# Sequence variants of an antibody Fv against a Burkholderia AlpA family protein

The target was an AlpA family phage regulatory protein from Burkholderia.

Target sequence: MKPIYLDIESVSAAISLSPAVIHKLVRQEEFPKPRALSGRRVGWLTREIEEWAEARTPSEFLPPPNCGTGRRKANAHVPD

Starting Fv, with the heavy chain (HC) and light chain (LC) each numbered sequentially: VH: QVQLVQSGAEVKKPGASVKVSCKAFGYTFTRGTSHWVRQAPGQGLEWVGWIDLYKGTTRYAQKFQGRVTMTRDTSISTAYMELSRLRSDDTAVYYCARVNTKFSHRLASWGQGTMVTVSS VL: DIQMTQSPSSVSASVGDRVTIACQASQYVIFYVNWYQQRPGKAPQLLIYAADNLHSGVPSRFSGSGSGTDFTLTINSLQPEDFATYYCQQSFSDTFTFGGGTKLEIK

Folding the sequences together gives this model.
């Protein structure tokens, strides 16, 4: 059973962004807002973190250069 | 850059209903939420509720529960607010306003307002 | 549910003055407070979001500060076009609430 709420460290681990970057995104309103849990304690709904993650634009950068697309075994492009 | 254009002024009798429309111009109609805010003459701003433009889910201020219905028609980029069982103290300018992205929580775009007058 | 208490309800000031408007939330809202300007006869316009971020096109003489429950809008070097009513609004809850407004009048 996955947790319903994530604290900042758990969010950081789940989405591979530092707490500093997450705080910046929250501050800029580019990240789900946290929910009040108790007093000043806050947490993020796991579902909302997953929705945010699924809404990310696919990167235009590819895996490291010369890994074989034209000369070696190529990796398949993963569509959205 | 969302522009919001509202339907024209309405004069209603007590007990009637009013439906105000808010047409959006821009690429991102279903991306955010449409909010409704009213202002009685000489008074402050009062939040009525919002509708999620993609999902159609709604939240209303408790004062309006049971009297307000918010809907949208994505095919014509238009949000609606209907207020029923009108009373004279519902006389106000009704604004639509928009949260333009999924994760922002600010009313960045506002319609011009629709005057609704309720008098016998 | 979350009440926003705004003070003062009105203020008279001269062009060039520094004006400070306060807003207090009844519950912890982190920094989810926005500020709006409404000129007479016009729709409100966003000035500040998330306590201290200037909305695009807003002059730098406007600034916001605060966190938790206590928030401030400051106008440095007041201009004639700043004659308006100002509202704070919390966006932490799913149900937004506005402060009562502060009417800024130029002496």
């Amino acid at each position: 059973m996955k947790p319903i709420y994530l604290d900042i460290e758990s969010v950081s681990a789940a989405i591979s962004l530092s707490p500093a970057v997450i705080h910046k995104l929250v501050r800029q309103e580019e990240f789900p807002k946290p929910r009040a849990l108790s007093g000043r304690r806050v947490g993020w709904l796991t579902r909302e973190i997953e929705e945010w993650a699924e809404a990310r634009t696919p990167s235009e950068f590819l895996p490291p250069p010369n890994c074989g697309t034209g000369r070696r075994k190529a990796n398949a492009h993963v569509p959205d | 850059q969302v522009q919001l254009v509202q339907s024209g002024a309405e004069v209603k009798k007590p007990g009637a209903s009013v439906k105000v429309s808010c047409k959006a111009f821009g690429y991102t109609f279903t991306r955010g939420t449409s909010h409704w805010v009213r202002q009685a003459p000489g008074q402050g701003l009062e939040w009525v509720g919002w509708i999620d433009l993609y999902k159609g889910t709604t939240r209303y201020a408790q004062k309006f529960q049971g009297r307000v219905t918010m809907t949208r028609d994505t095919s014509i980029s238009t949000a609606y607010m209907e207020l029923s069982r009108l009373r004279s103290d519902d006389t106000a300018v009704y604004y639509c306003a928009r949260v333009n992205t999924k994760f922002s929580h600010r009313l960045a775009s506002w319609g011009q307002g629709t005057m609704v007058t309720v008098s016998s | 549910d979350i009440q926003m208490t705004q003070s003062p309800s009105s203020v008279s000031a001269s062009v060039g003055d520094r004006v400070t408007i306060a807003c207090q939330a009844s519950q912890y809202v982190i920094f989810y407070v926005n500020w709006y300007q409404q000129r007479p006869g016009k729709a409100p316009q966003l000035l500040i979001y998330a306590a201290d971020n200037l909305h695009s096109g807003v002059p730098s003489r406007f600034s916001g500060s605060g966190s938790g429950t206590d928030f401030t809008l400051t106008i440095n070097s007041l201009q004639p076009e700043d004659f308006a009513t100002y509202y704070c609004q919390q966006s932490f809850s799913d149900t937004f609430t506005f402060g009562g407004g502060t009417k800024l009048e130029i002496k």

All structures and outcomes described here were computed from a structural model, and none was verified by measurement.

Round 1. The HC F103E variant showed essentially unchanged predicted binding. In the starting design, Phe103 of CDR-H3 lay against target Glu30, Phe31, Pro32 and Trp52. Glutamate kept all of these contacts except the one with Pro32, perhaps because its methylene groups could partly stand in for the ring. An aromatic side chain thus seemed dispensable here, but the charge brought no advantage, and the starting design remained the parent sequence.

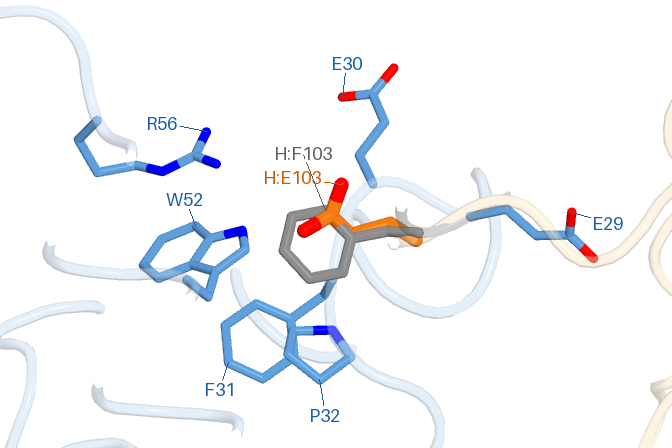
HC F103E with target Glu29, Glu30, Phe31, Pro32, Trp52 and Arg56, showing the old side chain in gray, the new one in orange and target residues in blue. Throughout, dashed lines are the polar contacts of just the one model drawn; the text goes by what most predictions agree on, which may be fewer bonds.

Round 2. The LC S91N variant was predicted to bind on par with the parent sequence. Both serine and asparagine at this CDR-L3 position formed a backbone hydrogen bond to target Lys33. A main-chain bond depends little on the side chain, which probably explained the tolerance. Ser91 was retained.

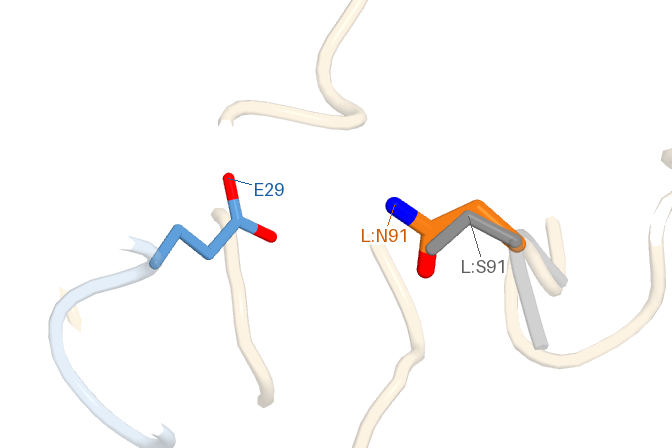
LC S91N with target Glu29.

Round 3. When HC F103Y was introduced, the modelled complex was tighter. Tyr103 covered the same target residues as phenylalanine had (Glu30, Phe31, Pro32 and Trp52), and a salt bridge appeared elsewhere between LC Asp94 and target Arg35. Tyrosine keeps the ring and adds a hydroxyl, which may have suited a patch that mixes nonpolar and charged residues, although no specific partner for the hydroxyl was seen. This variant became the parent sequence.

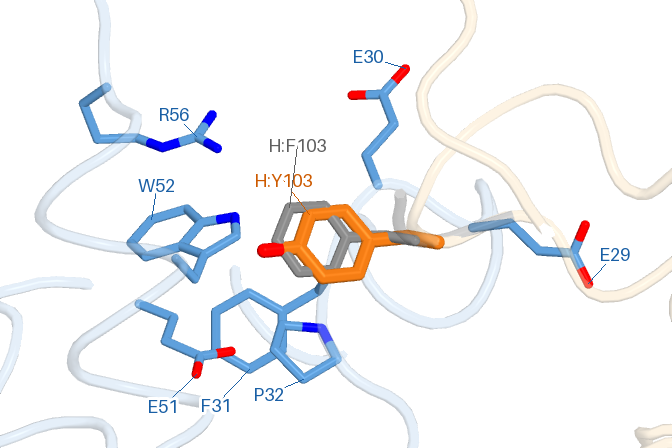
HC F103Y with target Glu29, Glu30, Phe31, Pro32, Glu51, Trp52 and Arg56.

Round 4. Taken on its own, HC R31K appeared binding-neutral in the model. Neither arginine nor lysine at this CDR-H1 position made a stable contact with the target, and the exchange preserved the positive charge. The mutation was not carried forward.

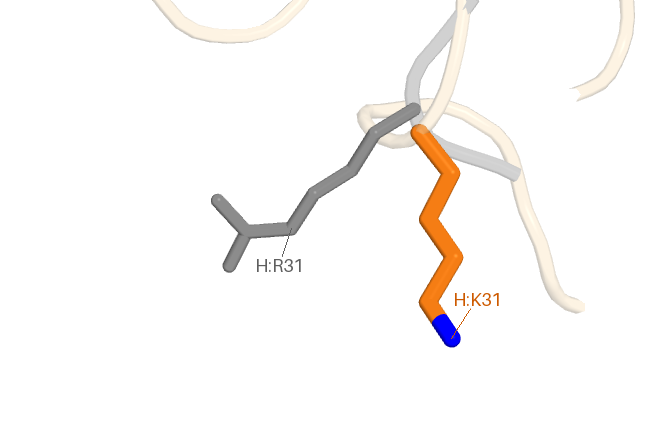
HC R31K, with no target residue close enough to be drawn.

Round 5. The LC D52L variant showed about the same computed binding as the parent sequence. Asp52 of CDR-L2 had formed a salt bridge with target Arg27, whereas leucine simply rested against that residue. Elsewhere, HC Ser104 gained a hydrogen bond to target Glu29, LC Tyr49 met the same glutamate, and LC Ile30 reached target Val42, while a salt bridge between HC Lys55 and target Glu51 was lost. The new contacts may have offset the lost charge pairs. Asp52 was kept.

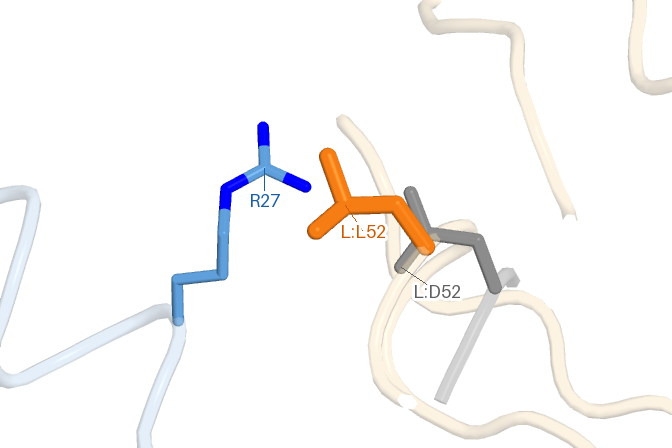
LC D52L with target Arg27.

Round 6. The LC H55Q variant was expected to bind about as well as the parent sequence. This CDR-L2 position had no lasting contact with the target as either histidine or glutamine. The contacts gained in round 5 by HC Ser104, LC Ile30 and LC Tyr49 appeared again, suggesting that they reflected small shifts in the model and were specific to neither mutation. The parent sequence was unchanged.

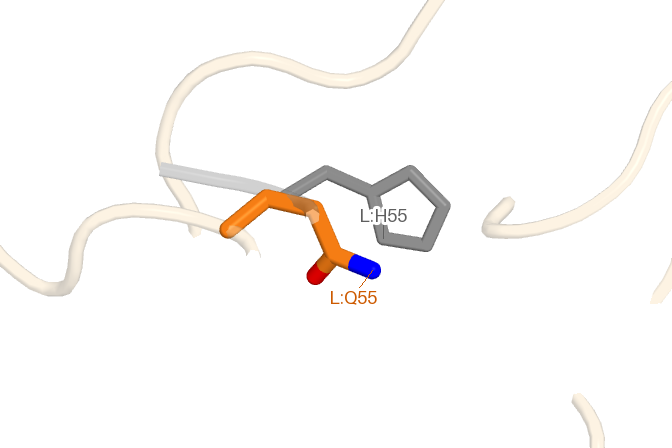
LC H55Q, with no target residue near enough to be shown.

Round 7. When LC Y32F+F96W was introduced, the predicted complex was tighter. Tyr32 of CDR-L1 had lain against target Lys33 and Pro34, and Phe32 kept both contacts while also reaching target Val26. LC position 96, in CDR-L3, had no stable target contact before or after. Target Glu29 gained packing from HC Tyr103 and HC Arg106 and a hydrogen bond from HC Ser104. In exchange, HC Lys55 lost its salt bridge to target Glu51, LC Ile30 its packing against target Pro34, and LC Ser93 its backbone hydrogen bond to target Lys33. Removing the hydroxyl plausibly let the ring settle against the nonpolar valine, but LC Trp96 could have acted indirectly, so neither mutation could be credited alone. Both entered the parent sequence.

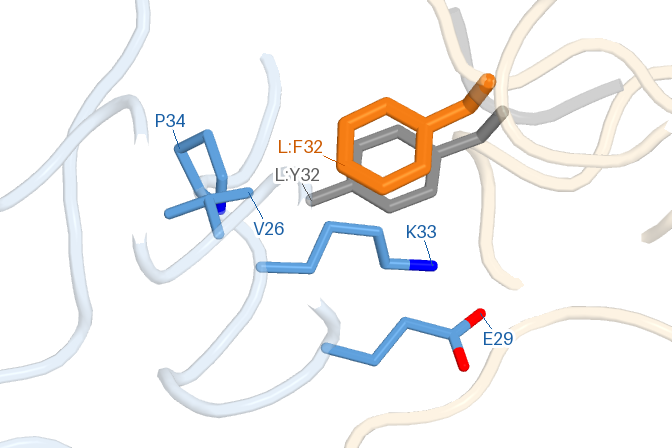
LC Y32F with target Val26, Glu29, Lys33 and Pro34.

Round 8. Taken as a pair, HC Y103W + LC F31Y appeared to disfavor binding in the model. HC Trp103 still covered target Glu30, Phe31, Pro32 and Trp52, but touched Glu51 in place of Glu29. In CDR-L1, Tyr31 kept the contact that phenylalanine had made with target Arg27 and lost the one with Val26. HC His105 gained a backbone hydrogen bond to target Glu29, while LC Phe92 no longer lay against target Lys33. The bulkier indole, the added hydroxyl or both could have been responsible, and neither mutation was kept.

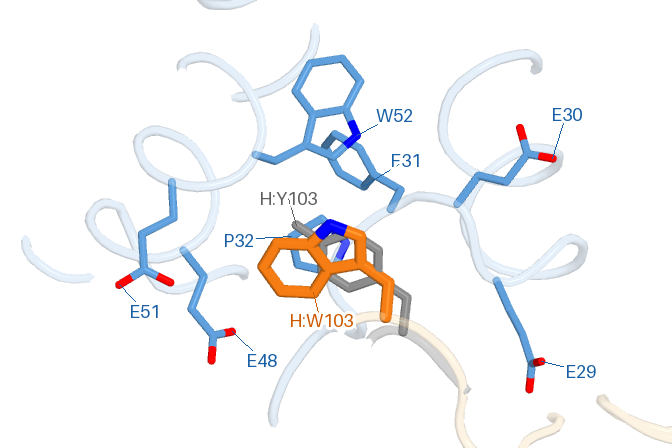
HC Y103W with target Glu29, Glu30, Phe31, Pro32, Glu48, Glu51 and Trp52.

Round 9. The LC F32W variant showed far poorer predicted binding. Tryptophan touched the same target residues as phenylalanine (Val26, Lys33 and Pro34), so its own contacts did not explain the drop. Elsewhere, packing was lost between HC Arg106 and target Glu29 and between LC Phe92 and target Lys33, although HC Lys55 regained its salt bridge to target Glu51. The larger ring may have crowded the site and displaced its neighbours. LC Phe32 was retained.

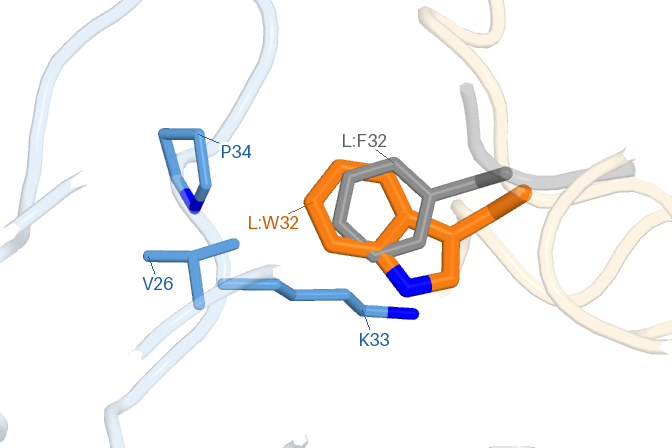
LC F32W with target Val26, Lys33 and Pro34.

Round 10. The HC S104N variant was predicted to bind more weakly than the parent sequence. Ser104 of CDR-H3 had formed a hydrogen bond with target Glu29. Asparagine bonded to the backbone of that residue instead, and HC His105 gained a backbone hydrogen bond to it as well. The short serine hydroxyl was probably better placed than the longer amide to engage the glutamate, and the mutation was not adopted.

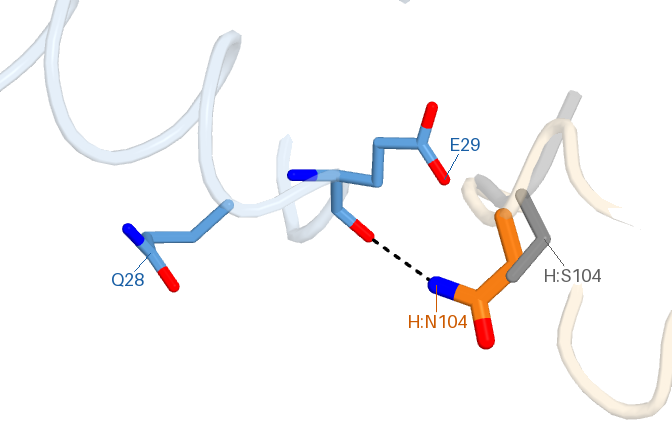
HC S104N with target Gln28 and Glu29.

Round 11. When LC F31E was introduced, the modelled complex was weaker. LC Phe31 had spanned target Val26 and Arg27, both in a helix. Glutamate touched only Arg27 and, despite its opposite charge, formed no salt bridge with it. Packing between LC Phe92 and target Lys33 was also lost. The same losses had accompanied LC Tyr31 in round 8, suggesting that a fully nonpolar ring was best able to cover the valine. The parent sequence was kept.

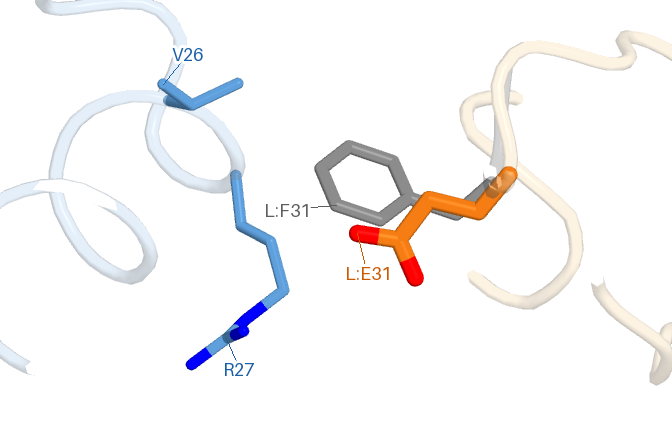
LC F31E with target Val26 and Arg27.

Round 12. By itself, HC S104R appeared to strongly disfavor binding in the model. Whereas serine had hydrogen-bonded to target Glu29, the arginine variant could not be placed reliably, so its contacts offered no explanation. Together with round 10, the result suggested that the position had little room for a larger side chain, even one complementary in charge to the glutamate. HC Ser104 was retained.

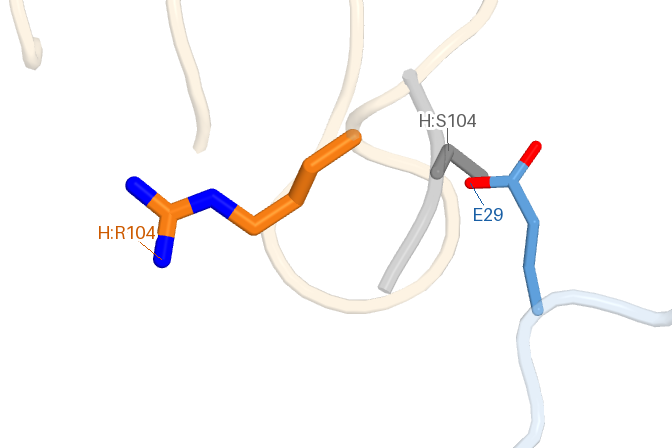
HC S104R with target Glu29.

Round 13. The LC I30M variant showed better predicted binding. In the parent sequence, Ile30 of CDR-L1 only grazed target Pro34 and Val42, whereas methionine settled against Pro34. Its longer, unbranched and more flexible side chain presumably reached a nonpolar surface that the β-branched isoleucine covered poorly. The mutation was added to the parent sequence.

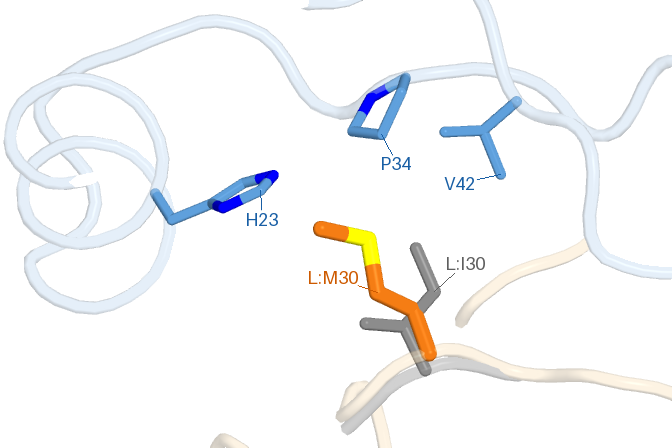
LC I30M with target His23, Pro34 and Val42.

Round 14. The HC N100L variant was expected to bind on par with the parent sequence. Although it lay in CDR-H3, this position made no persistent target contact as either asparagine or leucine, which probably explained why the change in polarity mattered little. Asn100 was kept.

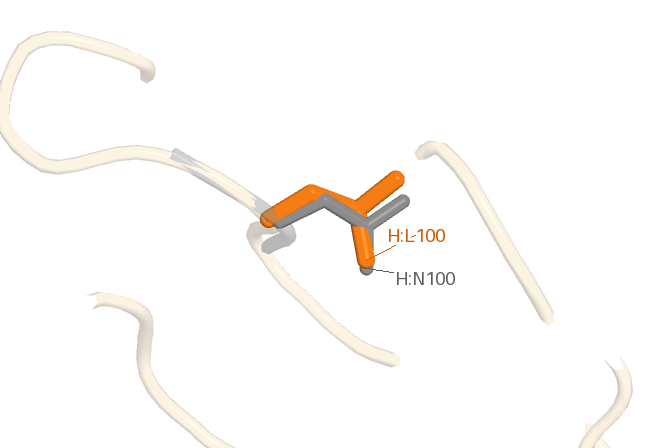
HC N100L, with no target residue close enough to appear.

Round 15. When LC F32Q was introduced, the computed complex was much weaker. Phenylalanine had rested on target Val26, Lys33 and Pro34, while glutamine kept only a marginal contact with Val26. The backbone hydrogen bond from LC Ala50 to target Arg27 was also lost. A flexible polar amide apparently could not replace the ring on this largely nonpolar surface, and the mutation was not carried forward.

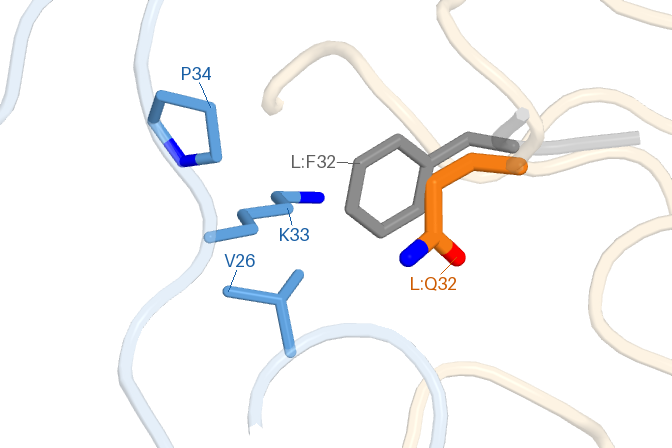
LC F32Q with target Val26, Lys33 and Pro34.

The best design overall was the round 13 variant, which carried HC F103Y and LC I30M+Y32F+F96W. It ranked far above the starting design in predicted binding, and its interface was modelled with moderate confidence.

Final Fv sequence: VH: QVQLVQSGAEVKKPGASVKVSCKAFGYTFTRGTSHWVRQAPGQGLEWVGWIDLYKGTTRYAQKFQGRVTMTRDTSISTAYMELSRLRSDDTAVYYCARVNTKYSHRLASWGQGTMVTVSS VL: DIQMTQSPSSVSASVGDRVTIACQASQYVMFFVNWYQQRPGKAPQLLIYAADNLHSGVPSRFSGSGSGTDFTLTINSLQPEDFATYYCQQSFSDTWTFGGGTKLEIK

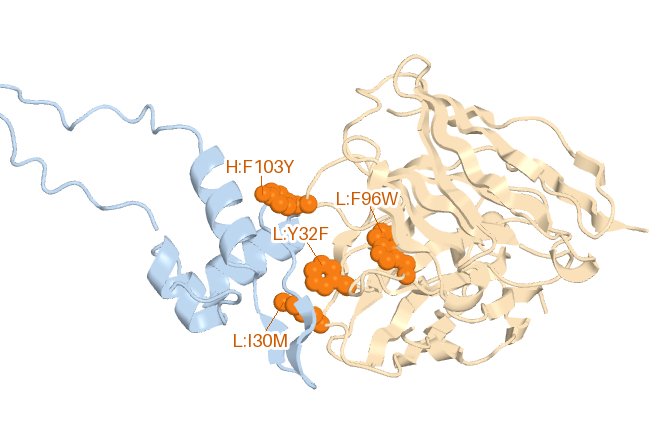
The whole final complex, with the target in pale blue, the Fv in pale orange and the side chains that differ from the starting design as orange spheres.

Overall, the predictions favored close packing on two patches of the target. At target Val26, Lys33 and Pro34, they favored nonpolar CDR-L1 side chains: methionine at LC 30 and phenylalanine at LC 31 and LC 32. At target Glu30, Phe31, Pro32 and Trp52, they favored tyrosine at HC 103 over phenylalanine or glutamate. Tryptophan there fared worse, but was tried only alongside LC F31Y.

Polar contacts completed the modelled interface. Target Glu29 took a hydrogen bond from the small HC Ser104 and a salt bridge from HC Arg106, and target Glu51 paired with HC Lys102. Target Lys33 was held by backbone hydrogen bonds from LC Ser91 and Phe92. Target Arg27 engaged LC Ala50, Asp52 and Asn53, although leucine could replace the aspartate at no evident cost.

The predictions argued against a bulkier ring or a polar amide at LC 32, a negative charge at LC 31, and larger side chains at HC 104. Placing an opposite charge beside a charged target residue did not by itself help, and single mutations at positions without target contacts left predicted binding about where it was.